Scientist: The target is a bacterial methylmalonyl-CoA epimerase: MKILGIEHIGIAVEDTENRSPFWEHVLGINRTTTEIVEHEGVKTDIYNTGKGKVELLKSISDDSTIEKFLNKKGEGIHHVCFEVDNIKQAIIELKEKNISIVSENPSIGAEGYKIVFIHPKSTGGVLVELAEKTT

The starting minibinder is: MPKLTPREFVARFRRLFGMREPLDELEARFRAMVRERAAQGETEAEAYEFFAGEDPEDIDPAWARVLYRLLRQGARQ

All structures and binding outcomes here are computed predictions, not assay results.

Consider a design with glutamate in place of binder Arg37, proline in place of Val66 and histidine in place of Arg69. On the target, Arg37 hydrogen-bonds to Ile101's backbone, Val66 rests against Phe117 and Leu127, and Arg69 pairs with Glu40. Do these replacements raise, lower or preserve predicted binding?

Colleague: They lower it sharply, leaving no reliable pose. Proline may distort the binder's fourth helix, which supplies most of the interface. The starting sequence remains the working design, which changes only when something beats it.

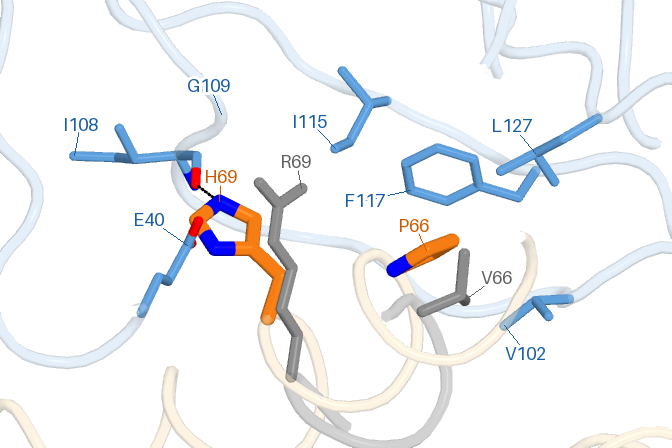
Histidine in place of Arg69 and proline in place of Val66 (old side chains gray, new orange), with target Glu40, Phe117 and Leu127 in blue. In every panel, a dashed line is a polar contact in that particular model; the text follows the consensus of the predictions, so the two can differ.

Scientist: Take methionine in place of that same Val66, and tyrosine in place of Arg72, which touches target His39. Is predicted binding worse than the working design's?

Colleague: Yes, worse, and the placement is uncertain. Methionine may be too long for valine's spot against target Phe117 and Leu127.

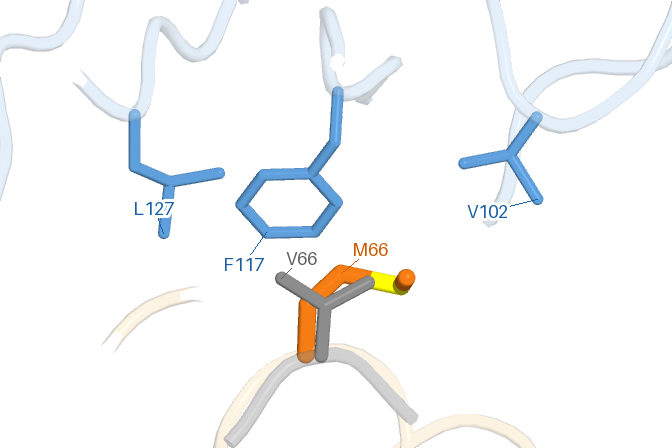
Methionine in place of Val66, with target Val102, Phe117 and Leu127.

Scientist: Binder Phe50 lies against target Ser100, Ile101, Val102 and His119, while binder Asp60 grazes target Lys73 and Pro120. Do isoleucine in place of Phe50 and alanine in place of Asp60 strengthen the modelled hold?

Colleague: No, it weakens, and no dependable pose emerges. Isoleucine may cover that broad patch less well than a flat ring.

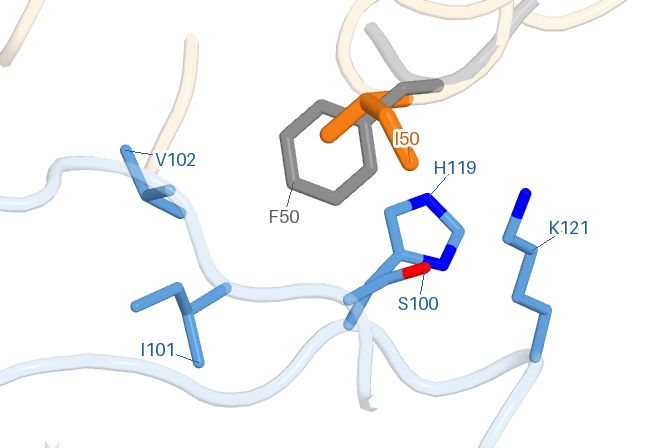
Isoleucine in place of Phe50, with target Ile101, Val102 and His119.

Scientist: Try leucine in place of both Phe50 and Ala62, with arginine in place of Tyr68. Ala62 touches target Phe69, His78 and Leu127; Tyr68 meets target His39, Glu40 and Thr65. How does the predicted interaction change?

Colleague: It is greatly diminished, with no trustworthy pose. Losing two aromatic contacts could explain that, as could crowding at binder position 62.

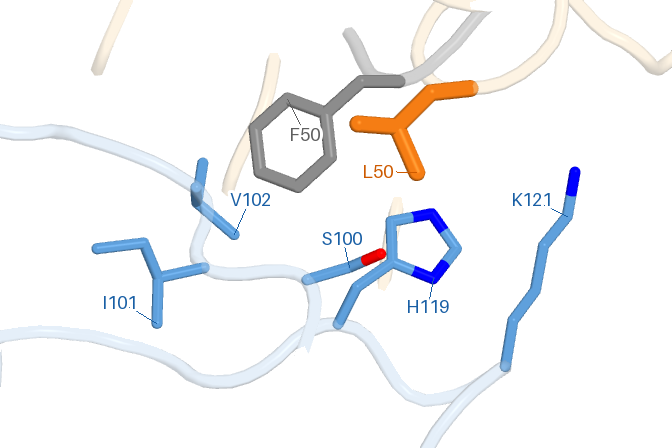
Leucine in place of Phe50, with target Ile101, Val102 and His119.

Scientist: Next are tyrosine in place of Leu16, which brushes target Asp63 and Lys68, and proline in place of Arg65, which meets target Glu40, Thr65 and His78. Is that a predicted downgrade?

Colleague: Yes, a large one. The new contacts are unresolved, but proline lacks a backbone amide hydrogen and probably disrupts the fourth helix here.

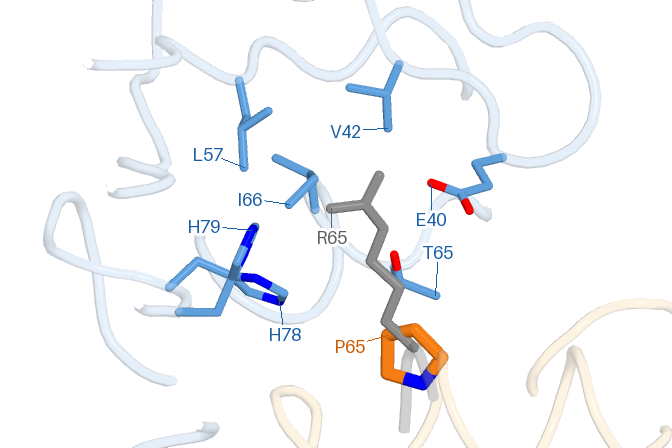
Proline in place of Arg65, with target Glu40, Thr65 and His78.

Scientist: How is predicted recognition altered by glutamine in place of Ala62, beside target His78, and phenylalanine in place of Arg65, a salt-bridge partner of target Glu40?

Colleague: It improves, and this becomes the working design. Gln62 keeps alanine's contacts and adds hydrogen bonds to target Lys73 and the His78 backbone. Phe65 gives up the salt bridge and lies against target His78, Phe117 and Leu127. That largely nonpolar patch plausibly prefers a ring, though neither replacement can be credited alone.

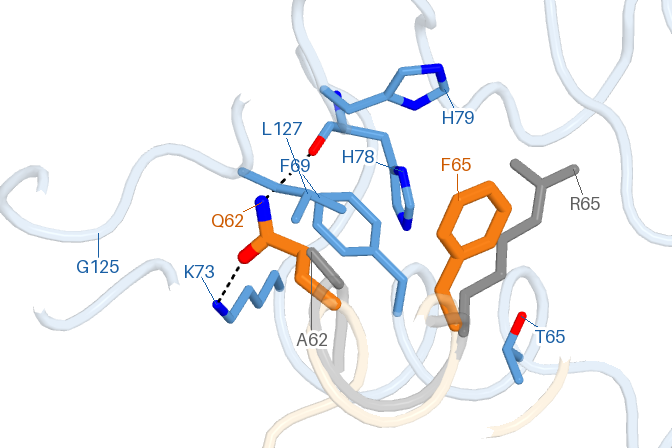
Phenylalanine in place of Arg65 and glutamine in place of Ala62, with target Lys73, His78 and Leu127.

Scientist: Consider glutamate in place of Leu16, which skims target Asp63, and arginine in place of Leu70, which rests on target Val102. Does predicted binding rise, fall or hold?

Colleague: It falls steeply, and the binder cannot be placed reliably. One possible cause is the cost of burying arginine's charge against a valine.

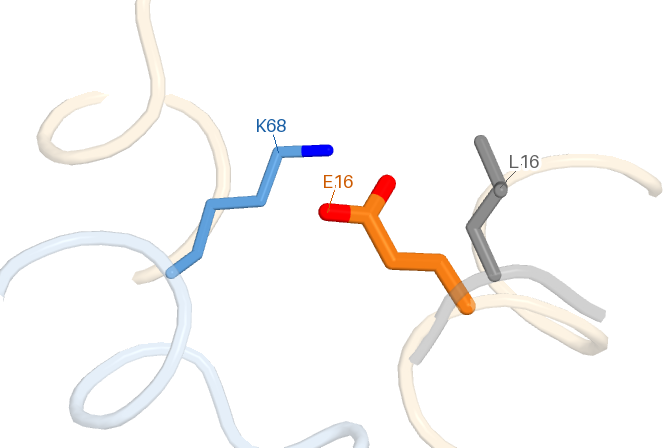
Glutamate in place of Leu16, overlaid on the earlier design's pose, with target Lys68.

Scientist: Take lysine in place of both Arg20 and Arg69, and valine in place of Ile59. Arg20 has no persistent contact, Arg69 pairs with target Glu40, and Ile59 grazes target Lys72. Is predicted binding worse?

Colleague: No, it is comparable, so the working design stays. Lys69 keeps the salt bridge and reaches target Phe117, Val59 stays peripheral, and Lys20 remains free. Each replacement preserves its chemistry, which probably explains the tie.

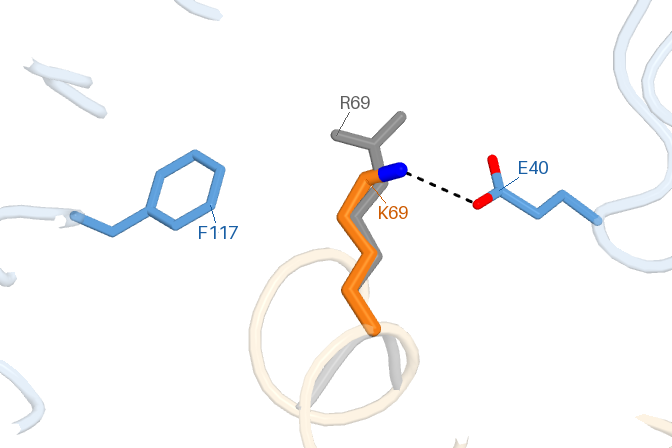
Lysine in place of Arg69, with target Glu40 and Phe117.

Scientist: Now aspartate in place of Glu57, phenylalanine in place of Pro61 and tyrosine in place of Phe65. Glu57 brushes target Lys68; Pro61 nestles among target Lys68, Phe69, Lys72 and Lys73; Phe65 faces target Phe117. Does the modelled hold strengthen?

Colleague: No, it gets much weaker, without a convincing pose. Phenylalanine may overfill proline's space, or tyrosine's hydroxyl may be buried without a partner.

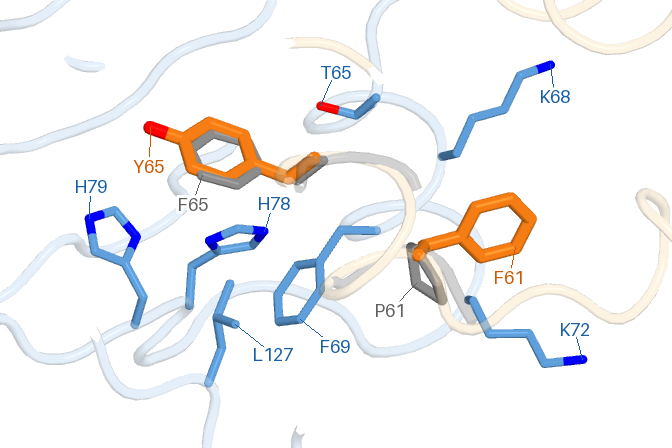
Tyrosine in place of Phe65 and phenylalanine in place of Pro61, with target Phe69, His78 and Leu127.

Scientist: Take tryptophan in place of Phe17, leucine in place of Phe51 and methionine in place of Tyr68. Phe17 contacts target Thr65 and Lys68, Phe51 skims target Val102, and Tyr68 hydrogen-bonds to target His39's backbone. What happens to the predicted interaction?

Colleague: It is diminished. Trp17 lies against target Lys68 and Lys72, and Leu51 still skims target Val102. Met68 keeps target Thr65 but loses His39 and Glu40, so the missing ring and hydroxyl may contribute.

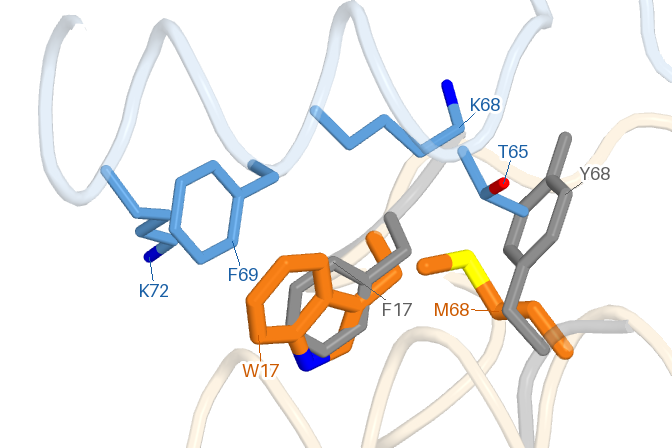
Tryptophan in place of Phe17 and methionine in place of Tyr68, the old binder overlaid on the new pose, with target Thr65, Lys68 and Lys72.

Scientist: Suppose we have aspartate in place of Glu36, glutamate in place of Gln40 and valine in place of Pro61. Glu36 grazes target Ser103, Gln40 touches target Glu104, and Pro61 sits against target Phe69. Should we expect a downgrade?

Colleague: Yes, a severe one, with no clear pose. The new glutamate might repel target Glu104, and valine may lack proline's fit at the start of the helix.

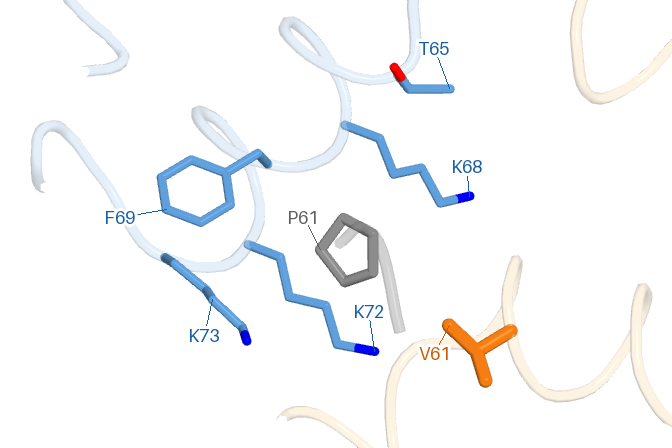
Valine in place of Pro61, overlaid on the earlier design's pose, with target Phe69, Lys72 and Lys73.

Scientist: Next come histidine in place of Arg37, tryptophan in place of Phe65 and alanine in place of Gln73. Arg37 bonds to target Ile101, Phe65 covers target His78, Phe117 and Leu127, and Gln73 brushes target Ser107 and Ile108. How does predicted recognition change?

Colleague: It improves, and all three enter the working design. Trp65 adds target His79, His37 hydrogen-bonds to the backbone of target Ile101 and Val102, and Ala73 has no lasting contact. Binder Glu36 also gains a hydrogen bond to target Ser103. Tryptophan's larger ring may fill its patch better, though its contribution isn't isolated.

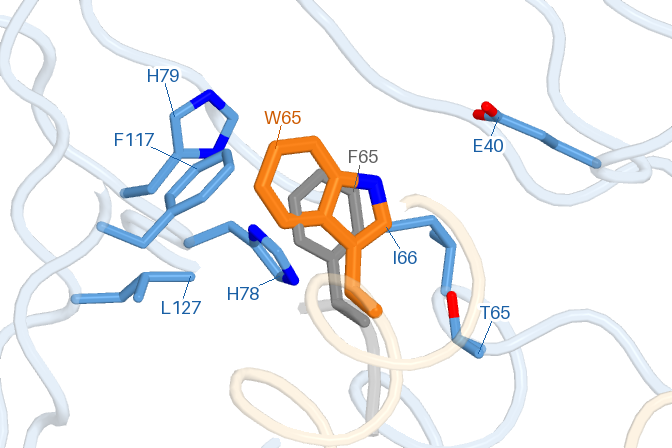
Tryptophan in place of Phe65, with target His78, His79, Phe117 and Leu127.

Scientist: Consider arginine in place of His37, alanine in place of Gln62 and valine in place of Tyr68. All three existing residues hydrogen-bond to the target's backbone. Does this raise, lower or preserve predicted binding?

Colleague: It lowers it. Arg37 bonds only to target Ile101, Ala62 loses the bonds to target Lys73 and His78, and Val68 scarcely reaches target Thr65. The lost hydrogen bonds are a likely cause.

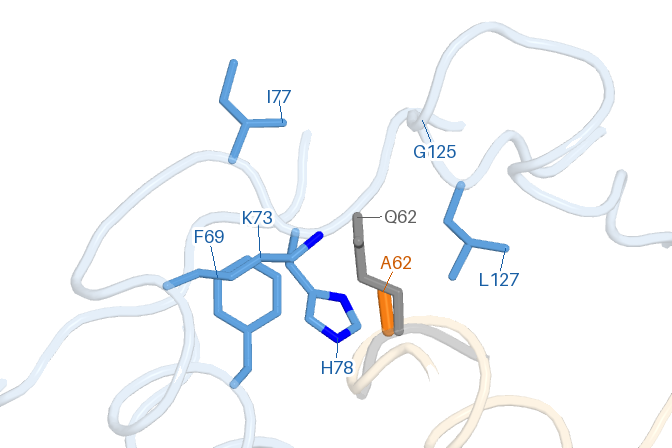
Alanine in place of Gln62, with target Phe69, Lys73 and His78.

Scientist: Take methionine in place of Leu16, arginine in place of Glu36 and proline in place of Arg69. Leu16 grazes target Asp63 and Lys68, Glu36 bonds to target Ser103 and Asn105, and Arg69 pairs with target Glu40. Is predicted binding worse?

Colleague: No, it is comparable, and nothing carries forward. Met16 settles against target Lys68, Arg36 disengages, and Pro69 loses the salt bridge. New bridges from binder Glu54 and Asp58 to target Lys121 and Lys72 may compensate, and proline may be less disruptive this late in the helix.

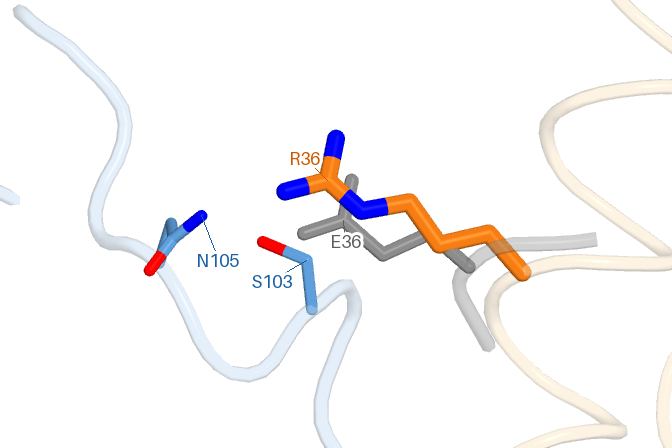
Arginine in place of Glu36, with target Ser103 and Asn105.

Scientist: Now leucine in place of Phe51, lysine in place of Asp60 and tryptophan in place of Val66. Phe51 rests on target Val102, Asp60 pairs with target Lys73, and Val66 meets target Phe117 and Leu127. Does the modelled hold strengthen?

Colleague: No, it weakens greatly, leaving the pose in doubt. Tryptophan probably overcrowds valine's site, and lysine would put like charges together.

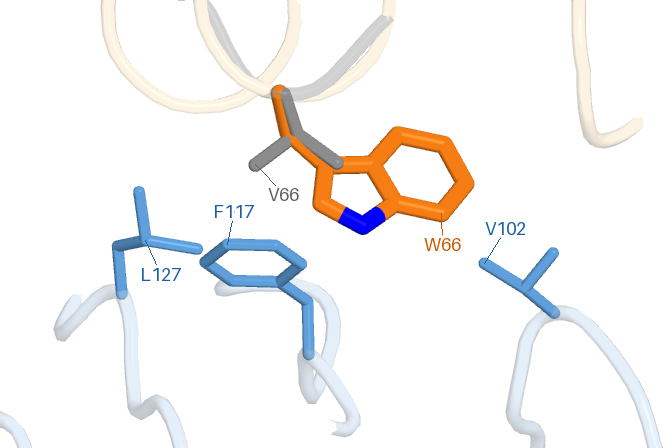
Tryptophan in place of Val66, overlaid on the earlier design's pose, with target Phe117 and Leu127.

Scientist: Try glutamate in place of Leu16, tyrosine in place of Arg76 and arginine in place of Gln77. Leu16 skims target Asp63 and Lys68; the others make no regular contact. How is the predicted interaction altered?

Colleague: It is enhanced, and all three join the working design. Glu16 forms a salt bridge with target Lys68, which binder Asp58 and Ile59 also engage, although binder Glu36 loses its hydrogen bonds. Tyr76 and Arg77 stay off the target, so charge pairing is the likeliest explanation. That suggests arginine in place of Leu70 drove the earlier loss with Glu16, though the backgrounds differ.

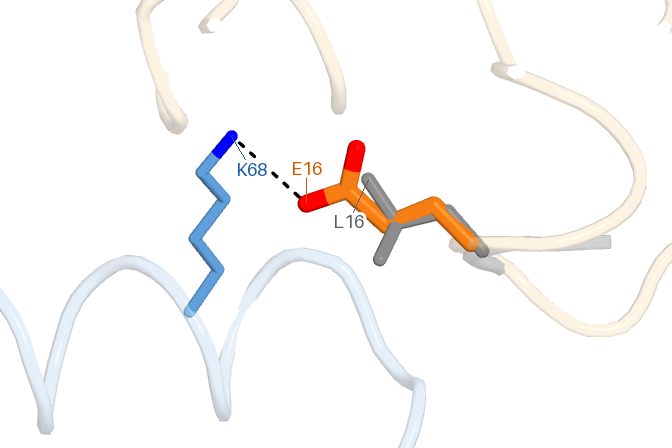
Glutamate in place of Leu16, with target Lys68.

Scientist: Take arginine in place of His37, valine in place of Tyr68 and glutamine in place of Arg77. His37 now just brushes target Ile101, Tyr68 contacts target His39 and Glu40, and Arg77 is free. Is this a predicted downgrade?

Colleague: Yes, a large one. Arg37 bonds to the backbone of target Ile101 and Val102, but Val68 loses tyrosine's contacts, and the binder's hold on target Lys68 is partly undone. Every design lacking Tyr68 falls behind, suggesting that its reach and hydroxyl matter.

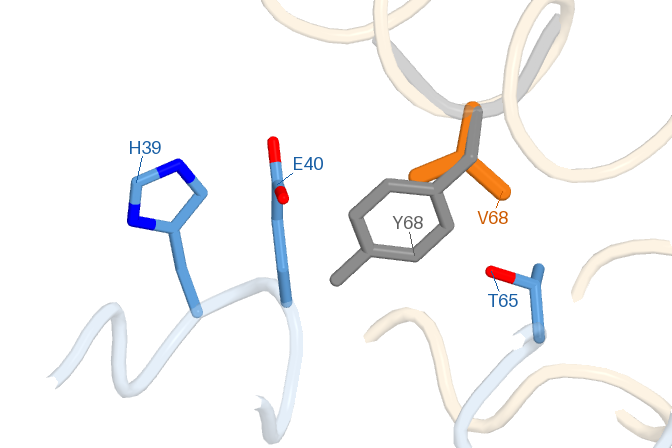
Valine in place of Tyr68, with target His39, Glu40 and Thr65.

Scientist: How does predicted recognition respond to asparagine in place of Phe51, which lies on target Val102, and lysine in place of Arg72, which touches target His39?

Colleague: It worsens greatly. Binder Lys72 keeps arginine's contact, but Asn51 hardly reaches target Val102, and binder Phe50 loses target Ile101. The small polar side chain probably undermines this hydrophobic cluster.

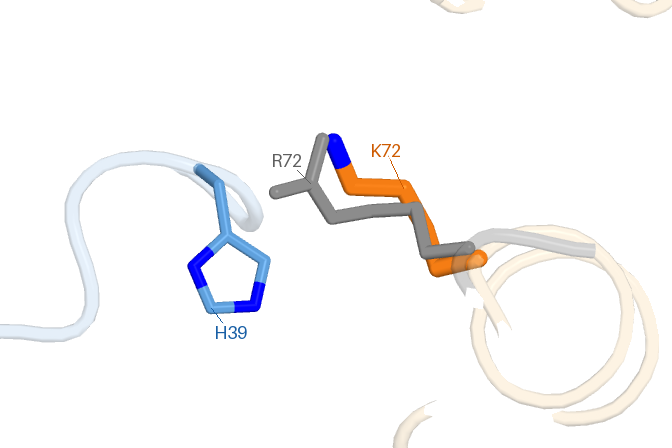
Lysine in place of Arg72, with target His39.

Scientist: Consider lysine in place of Glu16, methionine in place of Phe50 and asparagine in place of Arg69. Glu16 pairs with target Lys68, Phe50 covers the patch around target Val102, and Arg69 now pairs with target Glu104. Does predicted binding rise, fall or hold?

Colleague: It falls sharply, with no credible pose. Repulsion from target Lys68 and loss of the aromatic ring are both plausible causes.

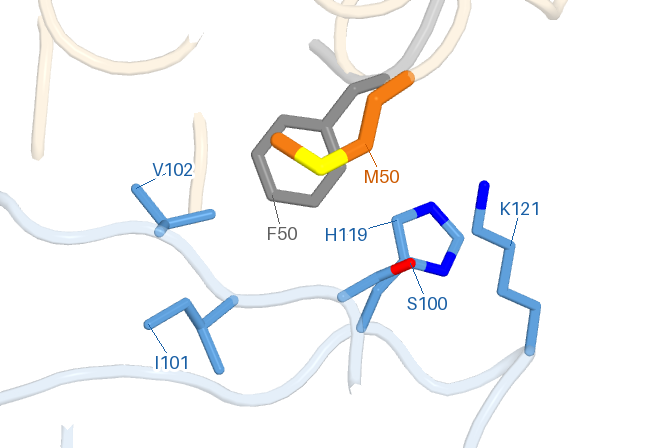
Methionine in place of Phe50, with target Ile101, Val102 and His119.

Scientist: Which design is best overall?

Colleague: The one carrying Glu16, His37, Gln62, Trp65, Ala73, Tyr76 and Arg77. It has a confidently modelled interface and is predicted to bind far better than the start: MPKLTPREFVARFRREFGMREPLDELEARFRAMVREHAAQGETEAEAYEFFAGEDPEDIDPQWAWVLYRLLRAGAYR

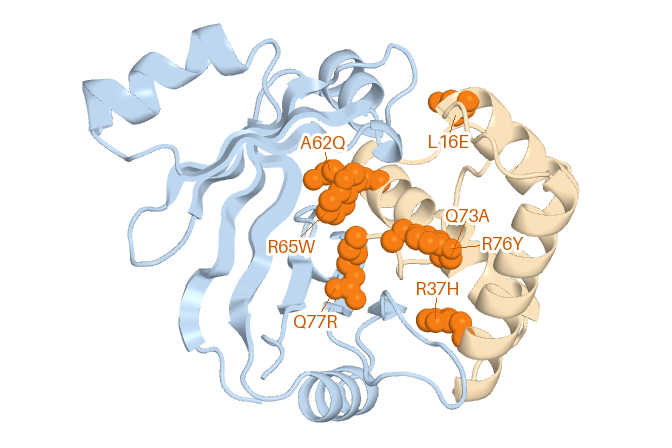
The final complex, target pale blue and binder pale orange, with side chains that differ from the start as orange spheres.

Scientist: What does this target want from a binder?

Colleague: The replacements come in groups, so individual preferences are inferences. Along the binder's fourth helix, the predictions favor compact Pro61 against target Phe69, hydrogen-bonding Gln62 by target Lys73 and His78, and a large aromatic, Trp65, over target His78, His79, Phe117 and Leu127. Beside them they favor small, nonpolar Val66, and Tyr68 reaching target His39's backbone.

They also favor hydrophobic binder residues Phe50, Phe51, Trp63 and Leu70 around target Val102, and acidic Glu16, Asp58 and Asp60 facing target Lys68, Lys72 and Lys73. Binder position 69 appears more forgiving. The predictions argue against proline at binder positions 65 or 66, extra bulk at 61 or 66, positive charge at 16, 60 or 70, and removing the rings at 50, 51 or 68.